Engineer: A histidine on a helix, surrounded by charged side chains, marks this site on a nematode ELP3-like N-terminal domain-containing protein. The binder is an antibody Fv, numbered sequentially along each chain.

The target is: MGKKIADNQQTKEELMAITVAEIVSHLIIAHKEKRDVNLNKLRGSISSKYGLTSQPKLTDIIAAVPTDYKDVLLPKLKAKP

The starting design is: VH: QVQLVQSGAELKKPGSSVKVSCKASGYTFTLFDINWVKQAPGQGLEWIGRIYPGYGDTHYNQDFKDKATLTVDKSTNTAYMELSSLRSEDTAVYYCARDESGELLDWGQGTLVTVSS VL: DIQMTQSPSTLSASVGDRVTITCKASENIGDFLSWYQQKPGKAPKLLIYGADKLHTGVPSRFSGSGSGTDFTLTISSLQPDDFATYYCGQGYSDPLTFGQGTKVEVK

Folding the sequences together gives this model.
């Protein structure tokens, strides 16, 4: 019982990094599927999936965009609604 | 092309169980939840639950937590729903659907489960 | 649970008509509202997400509006392919819930 919690715990920093990577993966997939994504909904839903009470910053998401997708995704990410 | 292909129709007796499969292709299986939805004959849509294939996390509609069990096999990109203790009111078409943030983007073709004596 | 109430339940219309279907949520769901189209013997298909955004491949005669609790699906000029049943669904909180459906049928 007690060791289960310790064995499965991750730091907030690790969970945030996973959340950012997953958000970027969703952005890439939506681009390939020729559809839009509501970034705020995506940040919220994926953060909640990992139990985070704060959401990743836009600058962290931008920094995680792979080189191959920067030209496509960065204009969308830097545009304000 | 995103596809969700479900197993074929089932004719079951009361008290038995059934396992419906949903094979996904055309996207990264572990990044999107798979939802299951019930549609009884001539009726609307009722959410059963969802599973996140990445970690196997499940969330159930309380009405189905003693009826349905959701699993995945990541090696075959297949989601499963098992219905236990089948009764006549379980007769319905069951759909799987790919989820992003509560939006059901793509749906399987449906699996008719008929429960009769 | 969040209840979704559609109206009307059935709508008789002719090709070329403007069709309006409404959906009301029992609580504020922001814009976490989707519209699905279902034809007999077929799976539902996503039409509108985020209350007002067209899913890929959906004709521009479909539009959605609203936020909070009151939402509308509009078909500006009904086509033969549009006779179907339409469902709204909320993605704001578990359990996901759907309206009871609106059947659009030939007048």
């Amino acid at each position: 019982m007690g060791k289960k919690i310790a064995d499965n715990q991750q730091t907030k920093e690790e969970l945030m990094a996973i959340t950012v990577a997953e958000i970027v993966s969703h952005l890439i997939i939506a681009h390939k599927e020729k559809r839009d994504v509501n970034l705020n909904k995506l940040r919220g839903s994926i953060s909640s999936k990992y139990g985070l009470t704060s959401q990743p910053k836009l600058t962290d998401i931008i920094a995680a965009v792979p080189t191959d997708y920067k030209d496509v995704l960065l204009p969308k990410l830097k545009a304000k609604p | 092309q995103v596809q969700l292909v479900q197993s074929g129709a089932e004719l079951k007796k009361p008290g038995s169980s059934v396992k419906v499969s949903c094979k996904a292709s055309g996207y990264t299986f572990t990044l999107f939840d798979i939802n299951w939805v019930k549609q009884a004959p001539g009726q609307g849509l009722e959410w059963i639950g969802r599973i996140y294939p990445g970690y196997g996390d499940t969330h159930y509609n309380q009405d189905f937590k003693d009826k349905a069990t959701l699993t995945v096999d990541k090696s075959t990109n297949t989601a499963y729903m098992e219905l236990s203790s089948l009764r006549s009111e379980d007769t319905a078409v069951y759909y799987c659907a790919r989820d992003e943030s509560g939006e059901l983007l793509d749906w399987g073709q449906g699996t008719l489960v008929t429960v009769s004596s | 649970d969040i209840q979704m109430t559609q109206s009307p339940s059935t709508l008789s219309a002719s090709v070329g008509d403007r069709v309006t279907i409404t959906c009301k949520a029992s609580e504020n769901i922001g814009d976490f509202l989707s519209w699905y189209q279902q034809k007999p013997g077929k799976a539902p298909k996503l039409l509108i997400y985020g209350a007002d955004k067209l899913h890929t491949g959906v004709p521009s005669r479909f539009s959605g509006s609203g936020s909070g609790t009151d939402f509308t699906l509009t078909i500006s000029s009904l086509q033969p392919d549009d006779f179907a049943t339409y469902y709204c669904g909320q993605g704001y909180s578990d359990p996901l819930t759907f309206g009871q459906g609106t059947k659009v049928e030939v007048k």

Analyst: Every structure and outcome here is computed, and none is confirmed by experiment.

Engineer: VH F32, in CDR-H1, rests against the target's H26 and I29. Does F to P at position 32 weaken or strengthen the grip?

Analyst: It is predicted to weaken it greatly, and no reliable pose emerges. Proline probably loses the ring's broad contact and may distort the loop.

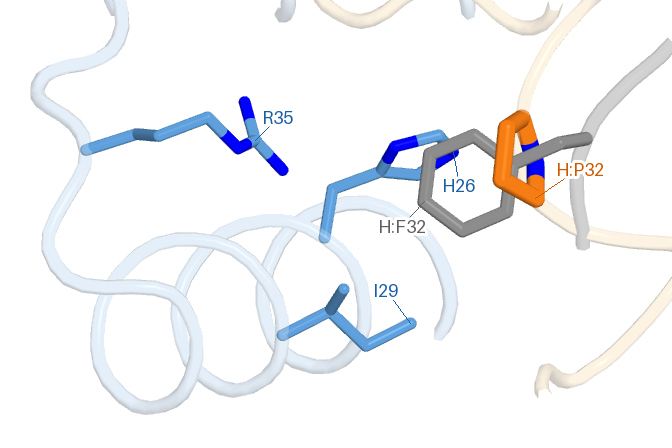
F to P at VH 32 beside target H26, I29 and R35, with the old side chain gray, the new one orange and target residues blue. Only one of the repeated predictions is pictured each time, with dashes for its possible hydrogen bonds; the text follows the consensus of the predictions, so the two can differ.

Engineer: VH L31 touches target E22 and hydrogen-bonds to H26 through backbone. VH R98, in CDR-H3, pairs with target E33 but sits near the like-charged R35. Claim: L to H at position 31 with R to I at position 98 binds better. Agree?

Analyst: Disagree; predicted binding is far worse, with no dependable placement. Isoleucine cannot form the salt bridge, but either change could be responsible.

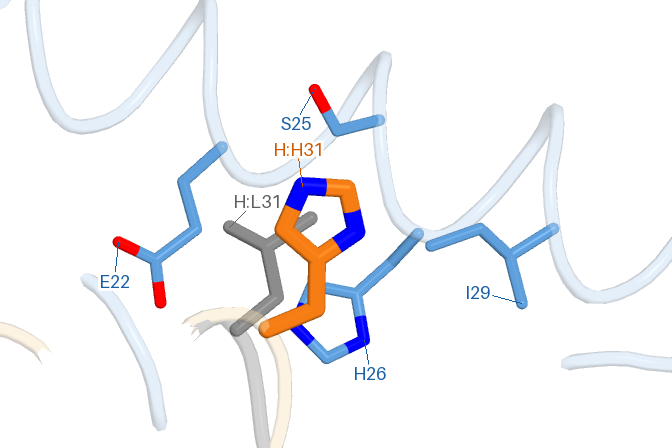
L to H at VH 31, laid onto the earlier pose, with target E22, S25, H26 and I29.

Engineer: VH E100, in CDR-H3, hydrogen-bonds to target H26, contacts L42 and forms a salt bridge with R35. Should E to K at position 100 go into affinity maturation?

Analyst: No; it seems to undermine predicted binding severely, leaving the pose uncertain. Lysine presumably turns attraction to R35 into repulsion.

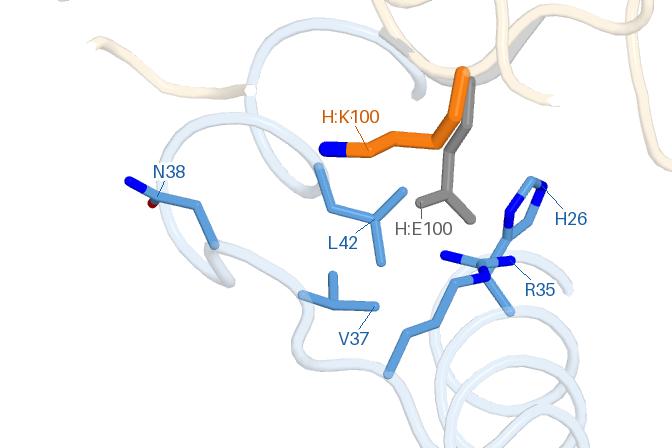
E to K at VH 100, laid onto the earlier pose, with target H26, R35 and L42.

Engineer: VH G54, in CDR-H2, has no consistent target contact. Suppose we introduce G to R at position 54. What happens?

Analyst: Predicted binding improves, and this mutant becomes the working design. Arginine forms a salt bridge with target E22 and a hydrogen bond to Y50, apparently reaching partners that glycine cannot.

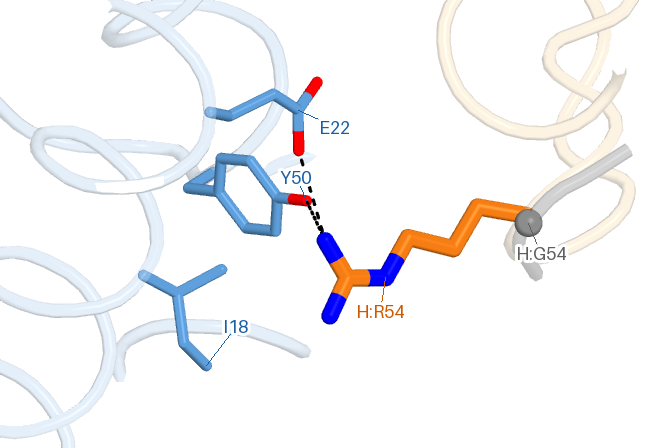
G to R at VH 54 with target I18, E22 and Y50.

Engineer: VH S101, in CDR-H3, lies against target K41 and hydrogen-bonds to S45. Would S to F at position 101 hurt?

Analyst: Yes, it is predicted to hurt. The ring meets L42 and S45, and VH L105 settles against target R35, but both serine contacts go. Phenylalanine may be too bulky here.

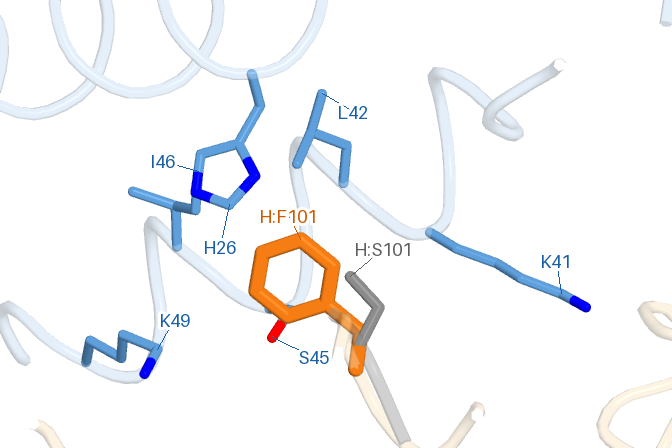
S to F at VH 101 with target K41, L42 and S45.

Engineer: In the working design, VH L105 of CDR-H3 only grazes target R35. Does L to M at position 105 loosen or tighten the grip?

Analyst: It loosens it, by prediction. Methionine makes fuller contact with R35, so the contacts don't explain the loss.

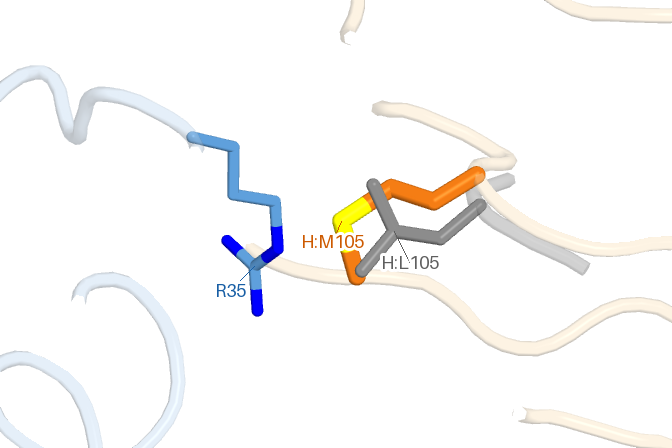
L to M at VH 105 with target R35.

Engineer: VH Y55, in CDR-H2, leans on target Y50. Claim: Y to R at position 55 beats the working design. Agree?

Analyst: Agree, it is predicted to bind better and becomes the working design. Arginine keeps the Y50 contact and hydrogen-bonds to the backbone of target K49. VH Y52 replaces VH R54 in bonding to Y50, VH L105 meets R35 and VL F32 meets N38, while VH S101 loses its S45 bond. Shedding the ring may let the interface resettle, so no single bond earns the credit.

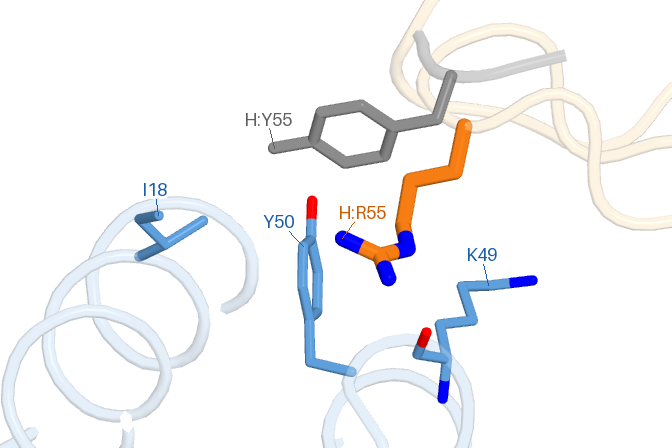
Y to R at VH 55 with target I18, K49 and Y50.

Engineer: Back at VH F32, lying on target H26 and I29, should F to L at position 32 go into maturation?

Analyst: No; predicted binding falls sharply. Leucine only brushes H26 and R35. VH L31 picks up S25 and I29, and VH E100 picks up V37, but VH R55 loses its K49 bond. Since proline also fares badly, this surface seems to need the broad ring.

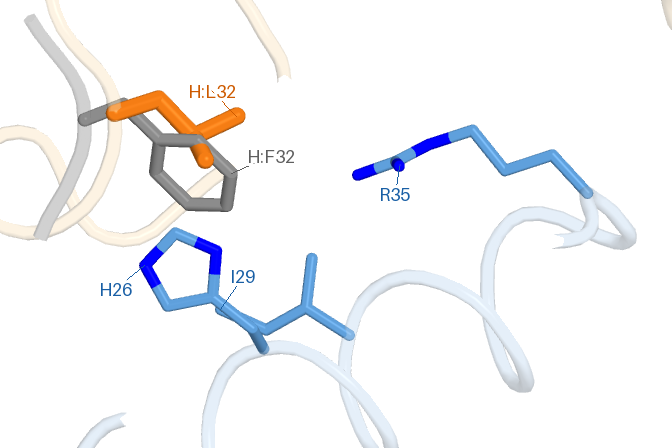
F to L at VH 32 with target H26, I29 and R35.

Engineer: VL Y49, a framework residue, lies against target R35 and D36 and hydrogen-bonds to the D36 backbone. Suppose we make Y to H at position 49?

Analyst: Probably little change in predicted binding, so tyrosine stays. Histidine keeps only the packing on D36. Other contacts with that target loop fade, while new ones with K41, L42 and S45 may compensate.

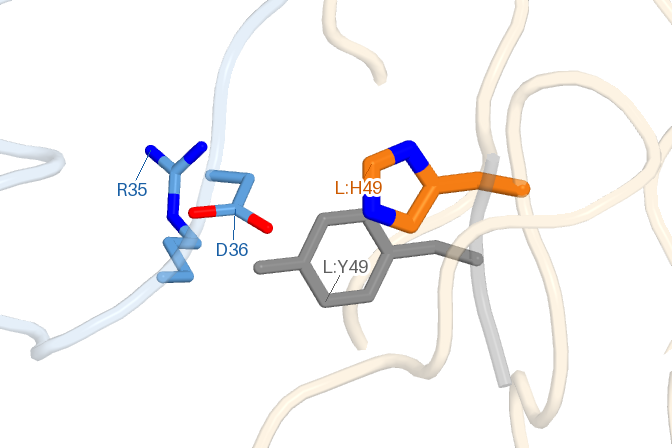
Y to H at VL 49 with target R35 and D36.

Engineer: Would Y to T at position 49 of VL, replacing that same ring beside R35 and D36, hurt?

Analyst: No, no real effect is predicted. Threonine makes no lasting target contact, though CDR-H3 again gains contacts along the K41 helix. The tyrosine appears dispensable.

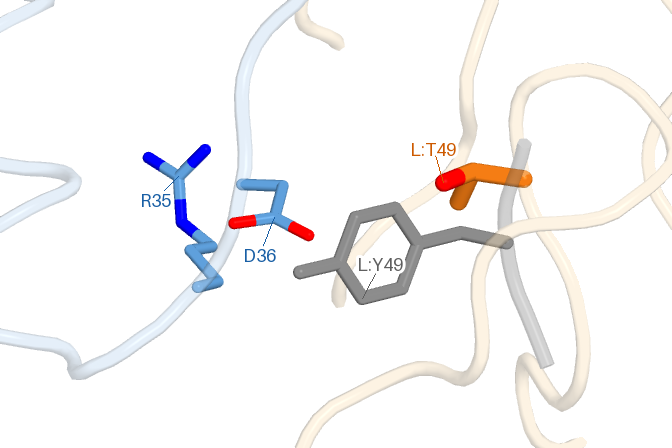
Y to T at VL 49 with target R35 and D36.

Engineer: VH R55 bonds to the target's K49 backbone and touches Y50. Does R to V at position 55 weaken or strengthen the grip?

Analyst: Neither; the modelled grip is essentially unchanged, and arginine stays. Valine still touches Y50, though the K49 bond and VH Y52's bond to Y50 disappear. The earlier gain therefore probably owes more to removing tyrosine than to adding charge.

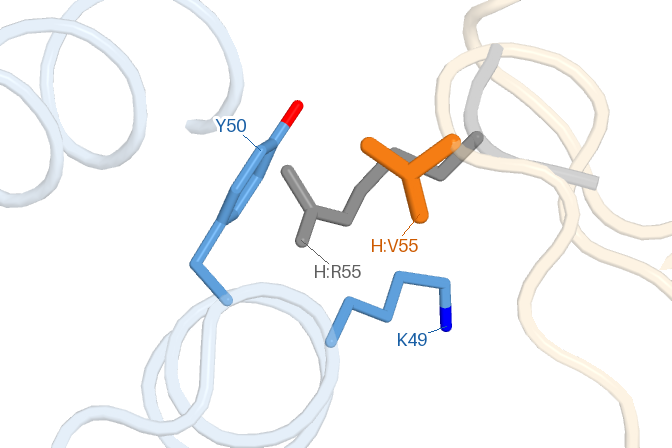
R to V at VH 55 with target K49 and Y50.

Engineer: VH R98 pairs with target E33, and VH E100 engages H26 and R35. Claim: R to K at position 98 with E to D at position 100 binds better. Agree?

Analyst: Disagree; it is predicted to bind far worse, with no trustworthy pose. Both charges are preserved, so reach or geometry probably matters, though the two effects can't be separated.

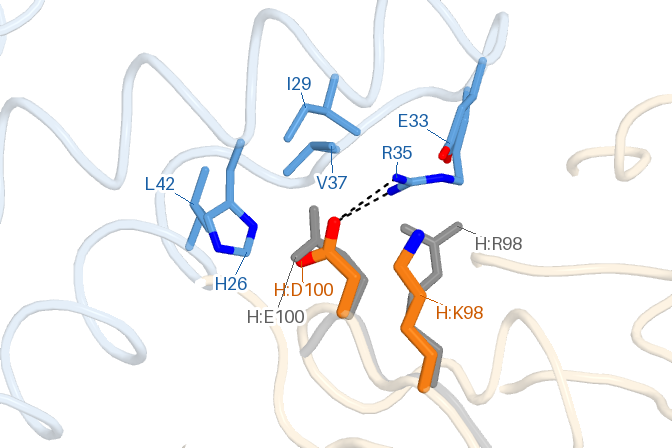
R to K at VH 98 and E to D at VH 100 with target H26, E33 and R35.

Engineer: Should R to H at position 98 of VH, the partner of target E33, go into maturation by itself?

Analyst: No; predicted binding drops steeply, and the pose is unresolved. Histidine is shorter and mostly neutral, so it likely cannot sustain the salt bridge. This mutant isolates the arginine's importance.

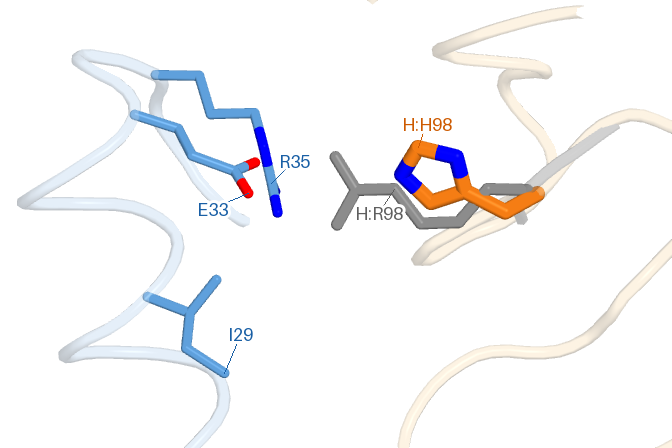
R to H at VH 98, laid onto the earlier pose, with target I29, E33 and R35.

Engineer: VH R54 pairs with target E22, and VH L105 now rests on R35. Suppose we combine R to Y at position 54 with L to H at position 105?

Analyst: Predicted binding weakens greatly. Tyrosine contacts Y50 in place of the salt bridge, histidine hardly reaches R35, and VH R55 loses its K49 bond. Both changes may contribute.

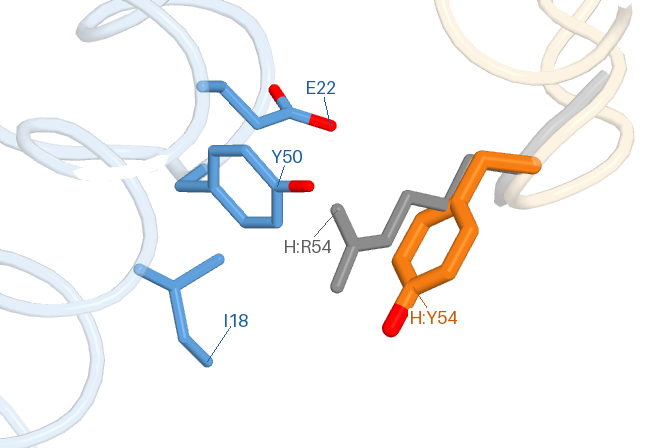
R to Y at VH 54 with target I18, E22 and Y50.

Engineer: VL Y49 still touches target R35 and D36. Would Y to E at position 49 hurt?

Analyst: No, the prediction is about level, and tyrosine remains. Glutamate just skims D36, and contacts again shift toward the K41 helix. The position seems tolerant even of an acid.

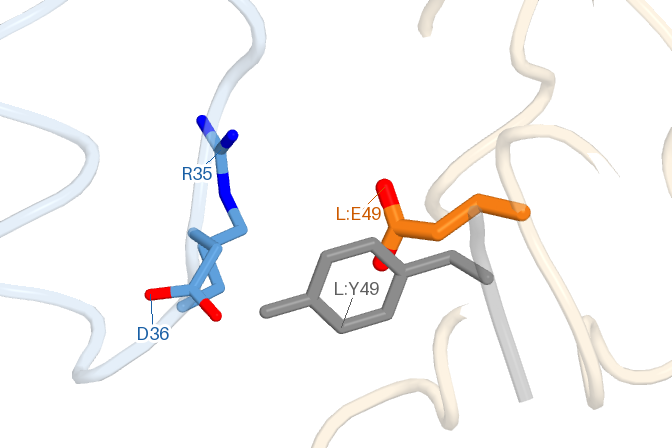
Y to E at VL 49 with target R35 and D36.

Engineer: VH S101 touches target K41, and VL F32, in CDR-L1, touches N38 and K41. Does S to V at position 101 of VH, with F to D at position 32 of VL, weaken or strengthen the grip?

Analyst: It is predicted to strengthen it, and both changes enter the working design. Valine nestles against K41 and L42, with a backbone hydrogen bond to K41. Aspartate forms a salt bridge with K41, and VH E100 gains contact with V37. A compact hydrophobe and a complementary charge plausibly suit this lysine, but neither is tested alone.

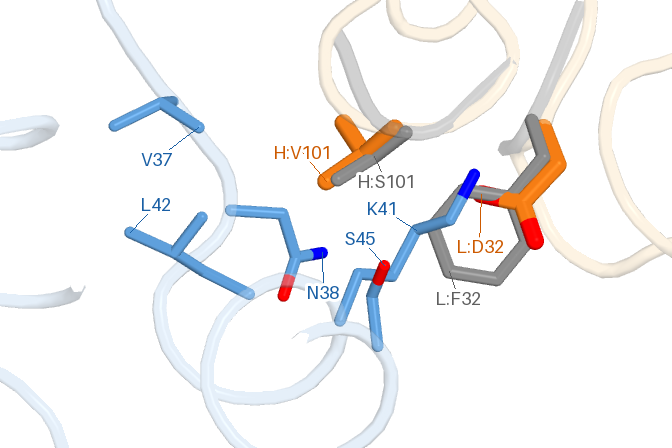
S to V at VH 101 and F to D at VL 32 with target N38, K41, L42 and S45.

Engineer: Which design is best overall?

Analyst: That one, with R54, R55 and V101 in VH and D32 in VL. Its modelled interface is confident, and its predicted binding is far better than the start's.

Its sequence is: VH: QVQLVQSGAELKKPGSSVKVSCKASGYTFTLFDINWVKQAPGQGLEWIGRIYPRRGDTHYNQDFKDKATLTVDKSTNTAYMELSSLRSEDTAVYYCARDEVGELLDWGQGTLVTVSS VL: DIQMTQSPSTLSASVGDRVTITCKASENIGDDLSWYQQKPGKAPKLLIYGADKLHTGVPSRFSGSGSGTDFTLTISSLQPDDFATYYCGQGYSDPLTFGQGTKVEVK

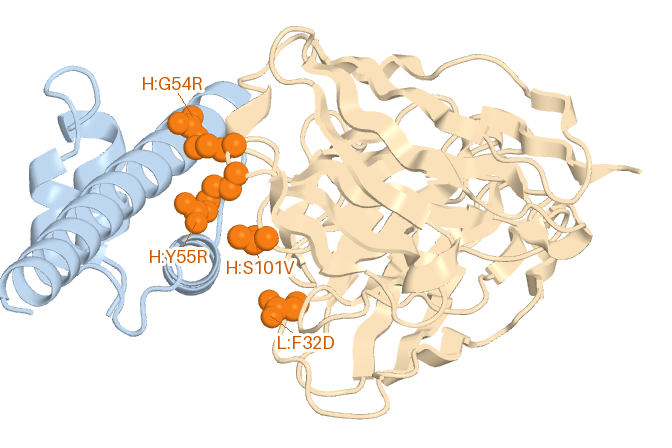
The final complex, with the target pale blue, the binder pale orange and side chains that differ from the start as orange spheres.

Engineer: So what does this target want from a binder?

Analyst: The predictions favor a core of three VH residues: phenylalanine at 32 against target H26 and I29, arginine at 98 for E33, and glutamate at 100 for H26 and R35. Around it, they favor arginine at VH 54 for E22, and valine at VH 101 together with aspartate at VL 32 for K41. VH 55 takes arginine or valine in preference to tyrosine, and VL 49 is permissive.

They argue against losing the VH 32 ring, reversing the charge at VH 100, shortening the side chains at VH 98 and 100, or placing a bulky ring at VH 101. Leucine remains the preferred residue at VH 105, where extra contact does not bring better predicted binding.